Client: My target is a DUF4358 domain-containing protein from the Bacillus cereus group, possibly just one domain of it.

Target sequence: MKRFLTSMFLLSIVLTGCSKTDINQISSSIESNKQSLSLQTLSDEEVTKLYSISKDEVSESIVKTTYTDVDIMEYAVFHVKNKDALENVKSKVGSRAKVIQKKINDLQRTNTSKNFKPVIVTKNEYVFFCIGENSESLKTGFLNGFEKKQDKK

Starting 66-residue minibinder: MSISEMIQALEKISVILKNLEREASALADKTKDKKEKKVFEKAEEIAEEINDEVVKLIYELRELLQ

Predicted starting complex, target first:
Amino acid sequence: MKRFLTSMFLLSIVLTGCSKTDINQISSSIESNKQSLSLQTLSDEEVTKLYSISKDEVSESIVKTTYTDVDIMEYAVFHVKNKDALENVKSKVGSRAKVIQKKINDLQRTNTSKNFKPVIVTKNEYVFFCIGENSESLKTGFLNGFEKKQDKK
Amino acid sequence: MSISEMIQALEKISVILKNLEREASALADKTKDKKEKKVFEKAEEIAEEINDEVVKLIYELRELLQ
């Protein structure tokens, strides 16, 4: 590292953080939009039970939810291990989305204006899922979590 | 009691029921005692069933407010 890094003495951590995508950076970016009221993190056991996704398929995961059946909001980020796992993880995320959507529809008794569409997006070996009123905001946060300092060179 | 106050009370009840459901599920998964497991699974099931009715009522009351 060159003399440029003396002023980067405090910024070297930021540069290092931006050289690799970090699931925690992505999660922080998702939640930066102030819509994370009372989000609870699911344990690994809960993620396995609800998503049926194994450690053979993903290297890391973060799943957060309001953990309510009233005004449900859930998001998930999975770092997949390889391209074969990508399609399996997307399929299992789709199944989870349908379970949540069915629960919403059953409990609200209405099929008007309350139909939440799940959002499933992939980027750089990550699968993102969210459902809830603020899903477009969360999706934007996910995509912004891949911004690097070097993007502004 | 207003409709809004009734909704707020039911929302608090729903949080308690969801927490009970989650905790009962975890206890059922951890125990090796067959009798305990059945009781915890029953607690989980009852908490979910009651909560479903509470949530449906919340949405019906919200409809009355528009």

What is the site like?

Consultant: Two binder helices lie against target helices and loops. The target offers Gln40, Glu46 and Lys49 in one region, a loop from Thr66 to Asp71, and a stretch bearing Lys103 and Leu107. Every structure and binding outcome here is computed, and none is measured. Each mutant is compared with the parent sequence, meaning the best design so far.

Client: Does glycine in place of Glu23, with arginine in place of Lys56, undermine what the binder already does well?

Consultant: No, it is predicted to keep pace, so the parent sequence stays. Position 23, on the first helix, has no steady target contact either way. On the second helix, Arg56 rests against the target's Leu107 as lysine does, plausibly because both have long hydrocarbon stems.

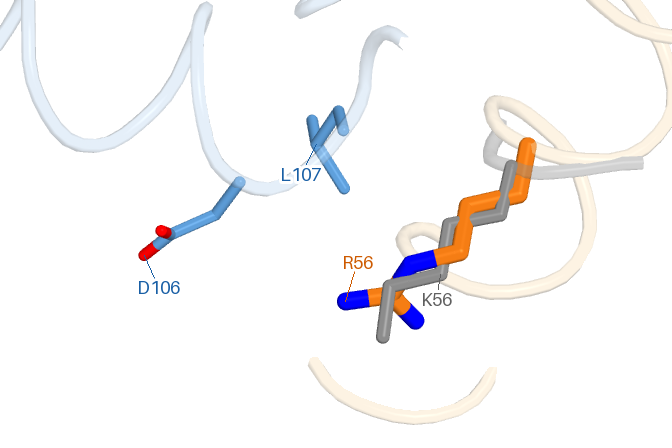
Arginine in place of Lys56 near target Asp106 and Leu107, with the old side chain gray, the new one orange and target residues blue. These views use one predicted model apiece and draw its polar contacts as dashes; the text follows the consensus of the predictions, so the two can differ.

Client: Tell me if arginine in place of Lys18, with glutamate in place of Asp52, compromises binding.

Consultant: No, predicted binding is intact, though no better, so neither is kept. Arg18 preserves the salt bridge to the target's Asp69 and adds backbone hydrogen bonds to its Thr66 and Thr68. Glu52 still touches target Leu107, but binder positions 48 and 52 lose their salt bridges to target Lys103. The gains and losses may cancel.

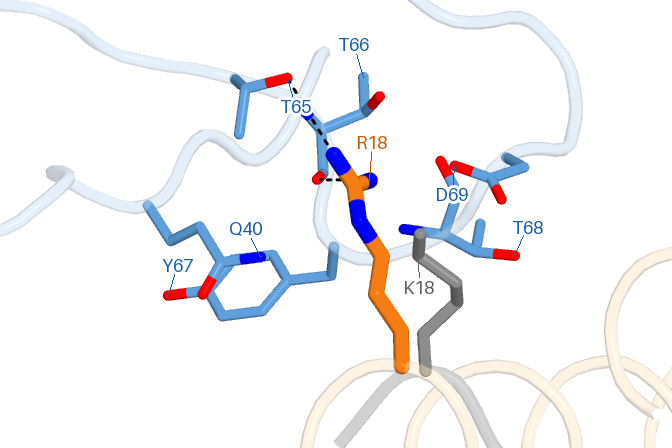
Arginine in place of Lys18, with target Gln40 and Thr65 through Asp69.

Client: Does arginine in place of Ser14, with methionine in place of Arg22, weaken the interaction?

Consultant: Yes, the predicted interaction weakens greatly, leaving no reliable bound arrangement. In the parent sequence, Ser14 only grazes target Val70, while Arg22 pairs with the target's Glu46 and hydrogen-bonds to its Gln40 and Thr41 backbone. Methionine cannot replace those polar links, although the bulkier residue at 14 may also hurt.

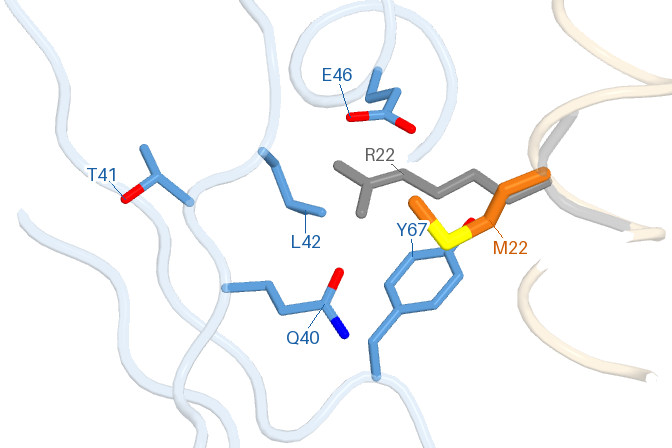
Methionine in place of Arg22, overlaid on the parent pose beside target Gln40, Thr41, Glu46 and Tyr67.

Client: Does the mutant with asparagine in place of both Asp29 and Asp52 hold on more tightly?

Consultant: Seemingly not; its modelled grip stays similar, and it is set aside. Position 29 loses its salt bridge to target Lys49, and position 52 its bridge to target Lys103. In possible compensation, neutral Asn52 removes a like charge near target Asp69, and the binder's Glu44 takes up Lys49.

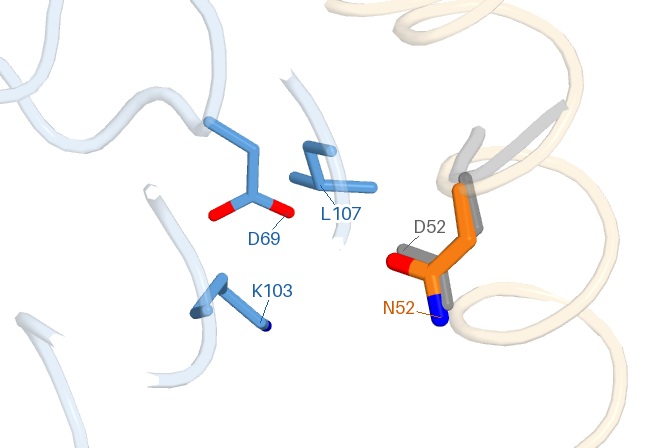
Asparagine in place of Asp52, among target Asp69, Lys103 and Leu107.

Client: Is the mutant with glutamine in place of Arg22 and lysine in place of Val55 worse at binding than the parent sequence?

Consultant: Yes, it is predicted to be far worse, and its placement is uncertain. Glutamine lacks the charge that pairs Arg22 with target Glu46. Val55 nestles among the target's Asp69, Val70 and Leu107, a partly greasy spot that may not suit a long, charged lysine. Either mutation could be responsible.

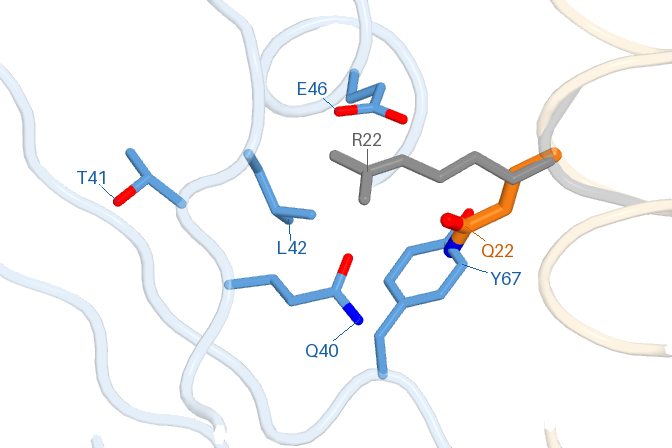
Glutamine in place of Arg22, overlaid on the parent pose near target Gln40, Glu46 and Tyr67.

Client: Does glutamine in place of Lys18, with proline in place of Val55, undermine the existing fit?

Consultant: Yes, it severely undermines predicted binding, and no dependable pose emerges. Glutamine cannot reproduce Lys18's salt bridge to target Asp69. Proline lacks the backbone hydrogen that helices rely on, so it might also distort the second helix where it meets the target.

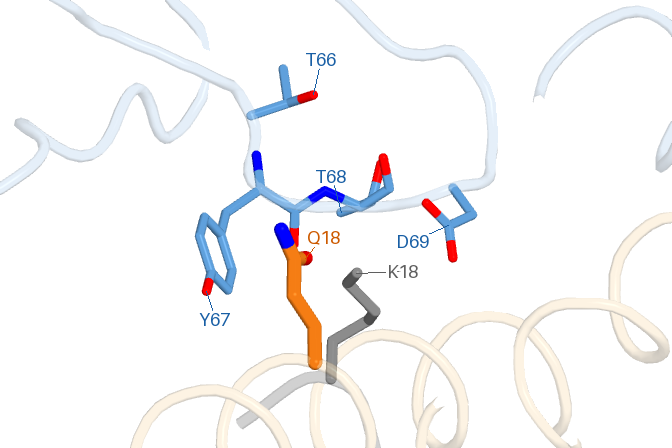
Glutamine in place of Lys18, overlaid on the parent pose beside target Thr66 through Asp69.

Client: Tell me if isoleucine in place of Lys18, with histidine in place of Arg62, compromises binding.

Consultant: Yes, predicted binding is badly compromised, with no trustworthy placement. Lys18 and Arg62 normally pair with the target's Asp69 and Asp71, respectively. Isoleucine is nonpolar and histidine mostly neutral, so that acidic loop probably loses charge partners on both binder helices.

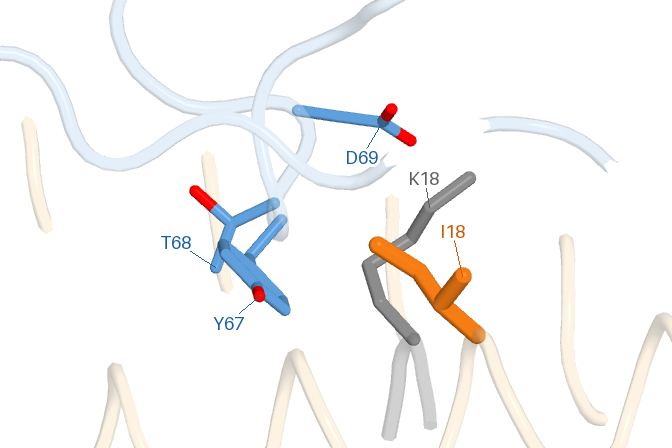
Isoleucine in place of Lys18, with target Tyr67, Thr68 and Asp69.

Client: Does arginine in place of Tyr59, with methionine in place of Glu60, weaken the interaction?

Consultant: No, the computed interaction is essentially unaffected, and the parent sequence stands. Tyr59 lies against the target's Leu107 and Gln108, hydrogen-bonding to Gln108 and the Asp71 backbone. Arg59 bonds to the backbone of target Val70 instead, while Met60 gives up a salt bridge to target Arg109. New packing by the binder's Ser14 and Asp29 may help offset the losses.

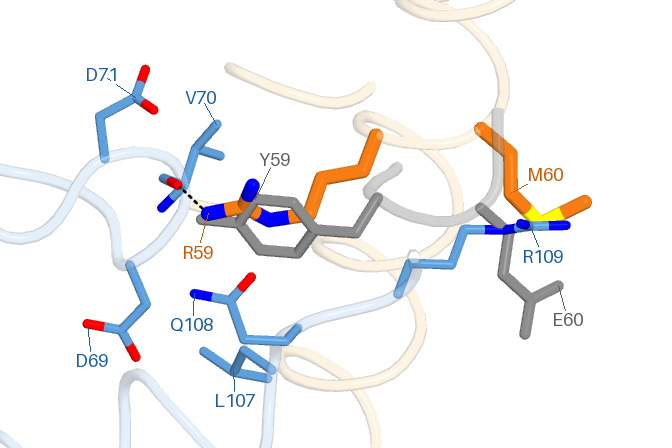
Arginine in place of Tyr59 and methionine in place of Glu60, near target Val70, Asp71 and Leu107 through Arg109.

Client: With aspartate in place of Ser14 and glutamate in place of Tyr59, does the binder hold on more tightly?

Consultant: Seemingly not; its predicted grip loosens sharply, and it cannot be placed with confidence. Both positions lie by the target loop carrying Asp69 and Asp71. Added negative charge could be repelled there, on top of losing the tyrosine ring's packing.

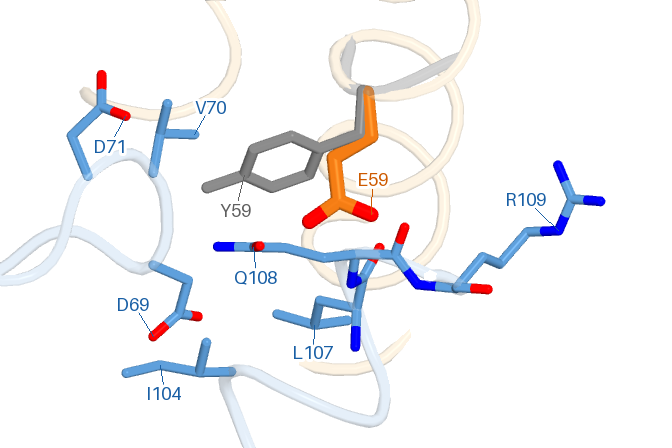
Glutamate in place of Tyr59, overlaid on the parent pose near target Asp69, Asp71, Leu107 and Gln108.

Client: Is the mutant with leucine in place of Ala26 and aspartate in place of Glu63 a worse binder?

Consultant: No, it's predicted to be better, and it becomes the parent sequence. Ala26 has no steady contact, whereas leucine reaches the target's Glu45 and Glu46, presumably lying along their carbon stems. Nearby, binder Lys30 gains a salt bridge to Glu45 and Asp29 settles against target Lys49, though Arg22 leaves target Tyr67. Position 63 goes from no steady contact to brushing target Thr110 and Asn111. Leucine looks the likelier contributor, but neither mutation appears alone.

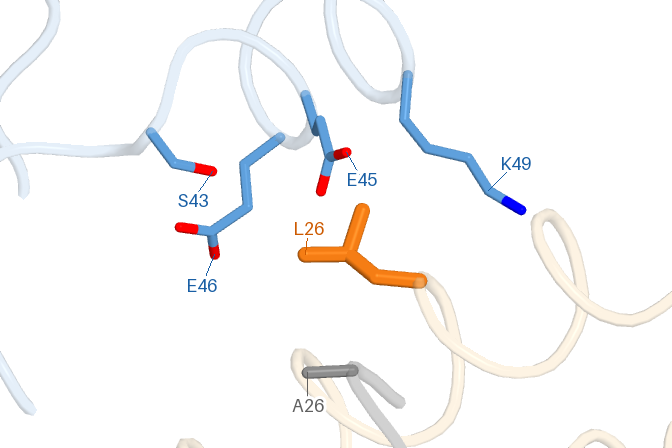
Leucine in place of Ala26, with target Ser43, Glu45, Glu46 and Lys49.

Client: Does tyrosine in place of Ser14, with phenylalanine in place of Arg22, undermine this new parent sequence?

Consultant: Yes, it is expected to undermine binding heavily, and no convincing pose remains. Ser14 in this parent hydrogen-bonds to target Thr68, and Arg22 pairs with target Glu46. Phenylalanine cannot form that salt bridge, and either ring might crowd the interface.

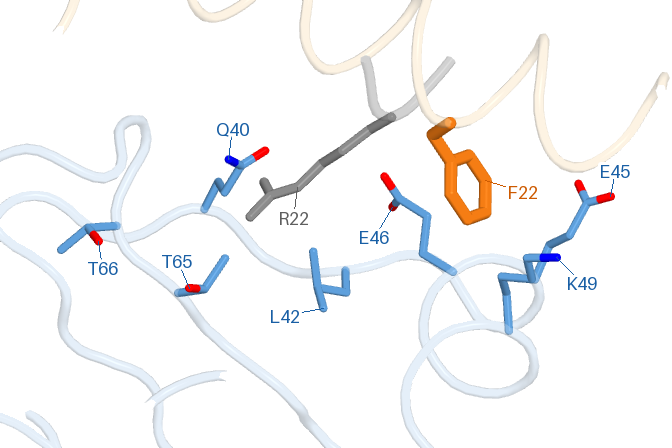
Phenylalanine in place of Arg22, near target Gln40, Leu42, Glu46 and Thr65.

Client: Tell me if isoleucine in place of Glu11, with serine in place of Asn51, compromises binding.

Consultant: It doesn't; it strengthens predicted binding, and both mutations join the parent sequence. Position 11 has no lasting target contact before or after. Asn51 hydrogen-bonds to target Asp69, which the shorter serine scarcely reaches. The contacts do not explain this gain.

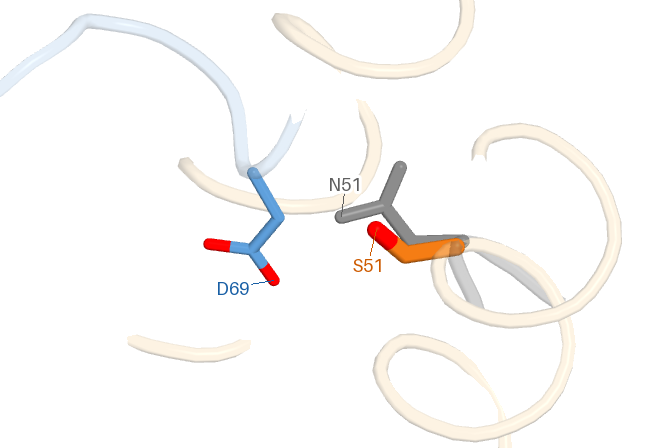
Serine in place of Asn51, beside target Asp69.

Client: Does aspartate in place of Tyr59, with leucine in place of Asp63, weaken the interaction?

Consultant: Yes, it weakens the modelled interaction. Asp59 finds a salt bridge to target Arg109 but forfeits tyrosine's hydrogen bonds and its packing against the target's Val70, Leu107 and Gln108. Binder Arg62 also loses its bridge to target Asp71. Neither residue at 63 makes steady contact, so position 59 is the likelier cause.

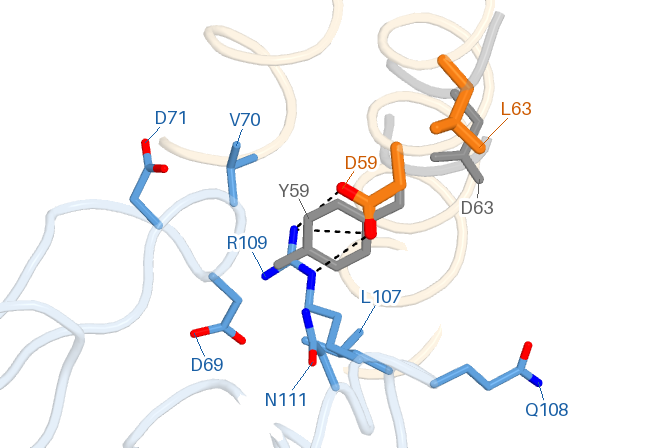
Aspartate in place of Tyr59 and leucine in place of Asp63, near target Val70, Asp71 and Leu107 through Arg109.

Client: Does the mutant with lysine in place of Arg22 and histidine in place of Ser51 hold on more tightly?

Consultant: Seemingly not; its predicted grip loosens. Lys22 keeps arginine's links to target Gln40 and Glu46, and His51 adds hydrogen bonds to target Thr68 and the Asp69 backbone. Binder Asp29 stops packing against target Lys49, but the contacts give no clear explanation. Extra hydrogen bonds need not mean a better design.

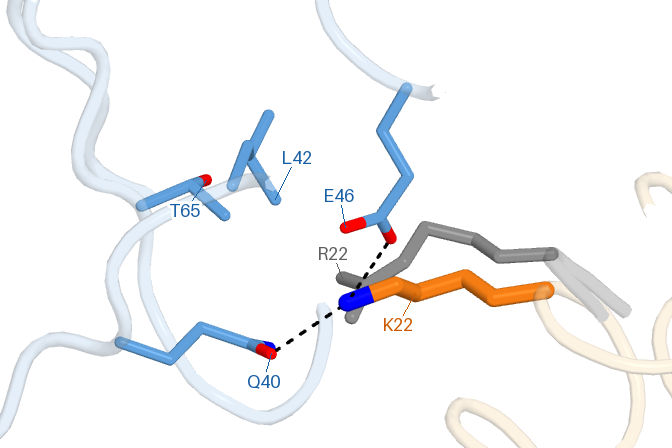
Lysine in place of Arg22, with target Gln40, Leu42, Glu46 and Thr65.

Client: Is binding worse with tyrosine in place of Ser25 and glutamine in place of Glu48?

Consultant: Yes, it is predicted to be worse. Tyr25 trades serine's hydrogen bond to target Lys49 for packing against that lysine and neighboring Leu50. Gln48 loses the salt bridge to target Lys103. The packing may not repay those polar losses, though an earlier mutant loses the same bridge without a net cost.

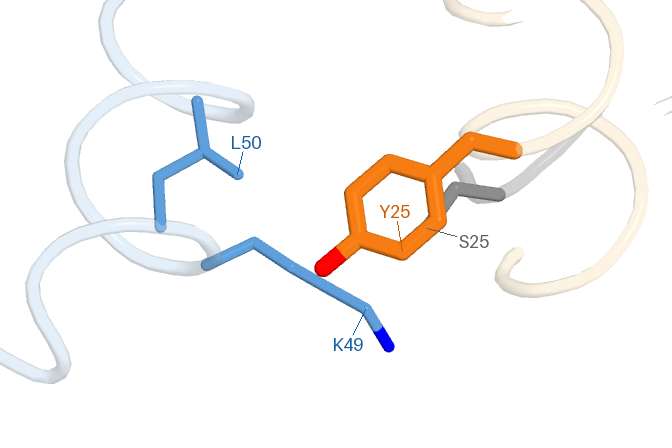
Tyrosine in place of Ser25, beside target Lys49 and Leu50.

Client: Does leucine in place of both Lys30 and Asp52 undermine what the parent sequence does well?

Consultant: Yes, it greatly undermines predicted binding. Leu30 loses the salt bridge to target Glu45, and Leu52 the one to target Lys103, while still touching the target's Leu107. Mutants with glutamate or asparagine at 52 also lack that bridge yet keep pace. The cost may therefore come from losing Lys30, from putting a nonpolar residue between target Asp69 and Lys103, or both.

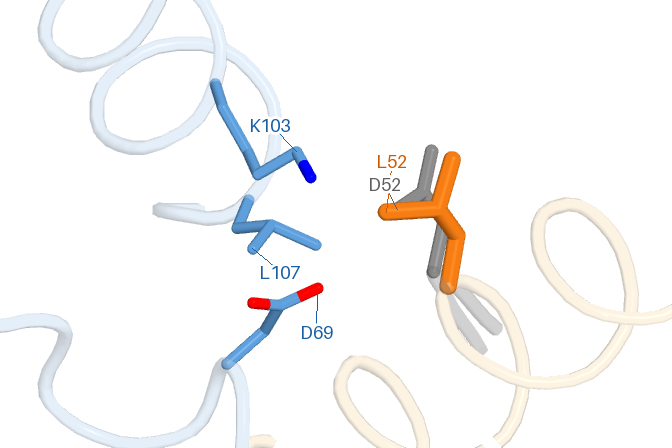
Leucine in place of Asp52, among target Asp69, Lys103 and Leu107.

Client: Which design comes out best overall?

Consultant: The one with isoleucine in place of Glu11, leucine in place of Ala26, serine in place of Asn51 and aspartate in place of Glu63. It is predicted to bind far better than the start, with a confidently modelled interface.

Final sequence: MSISEMIQALIKISVILKNLEREASLLADKTKDKKEKKVFEKAEEIAEEISDEVVKLIYELRDLLQ

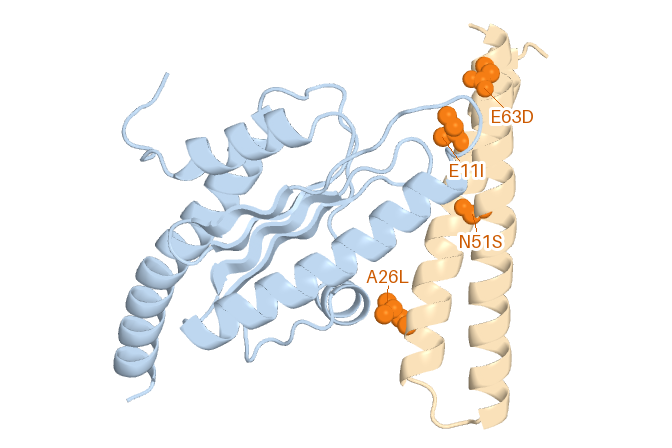
The final complex, with the target pale blue, the binder pale orange and side chains that differ from the start as orange spheres.

Client: So what does this target want from a binder?

Consultant: The predictions favor positive side chains facing its acids: lysine or arginine at binder position 18 for Asp69, Arg22 for Glu46, Lys30 for Glu45 and Arg62 for Asp71. They also favor packing from Leu26 against target Glu45 and Glu46, and from Val55 and Tyr59 against target Val70 and Leu107, though arginine at 59 appears tolerable. Polar binder residues meet the target's lysines, with Ser25 and Asp29 at Lys49, and Glu48 and Asp52 at Lys103. Small serines at 14 and 51 sit by the target's acidic loop.

Because the mutations come in pairs, individual preferences remain inferences. Still, the predictions argue against replacing Arg22, removing the charge at 18, putting acids at 59, introducing lysine or proline at 55, or making 30 and 52 nonpolar together.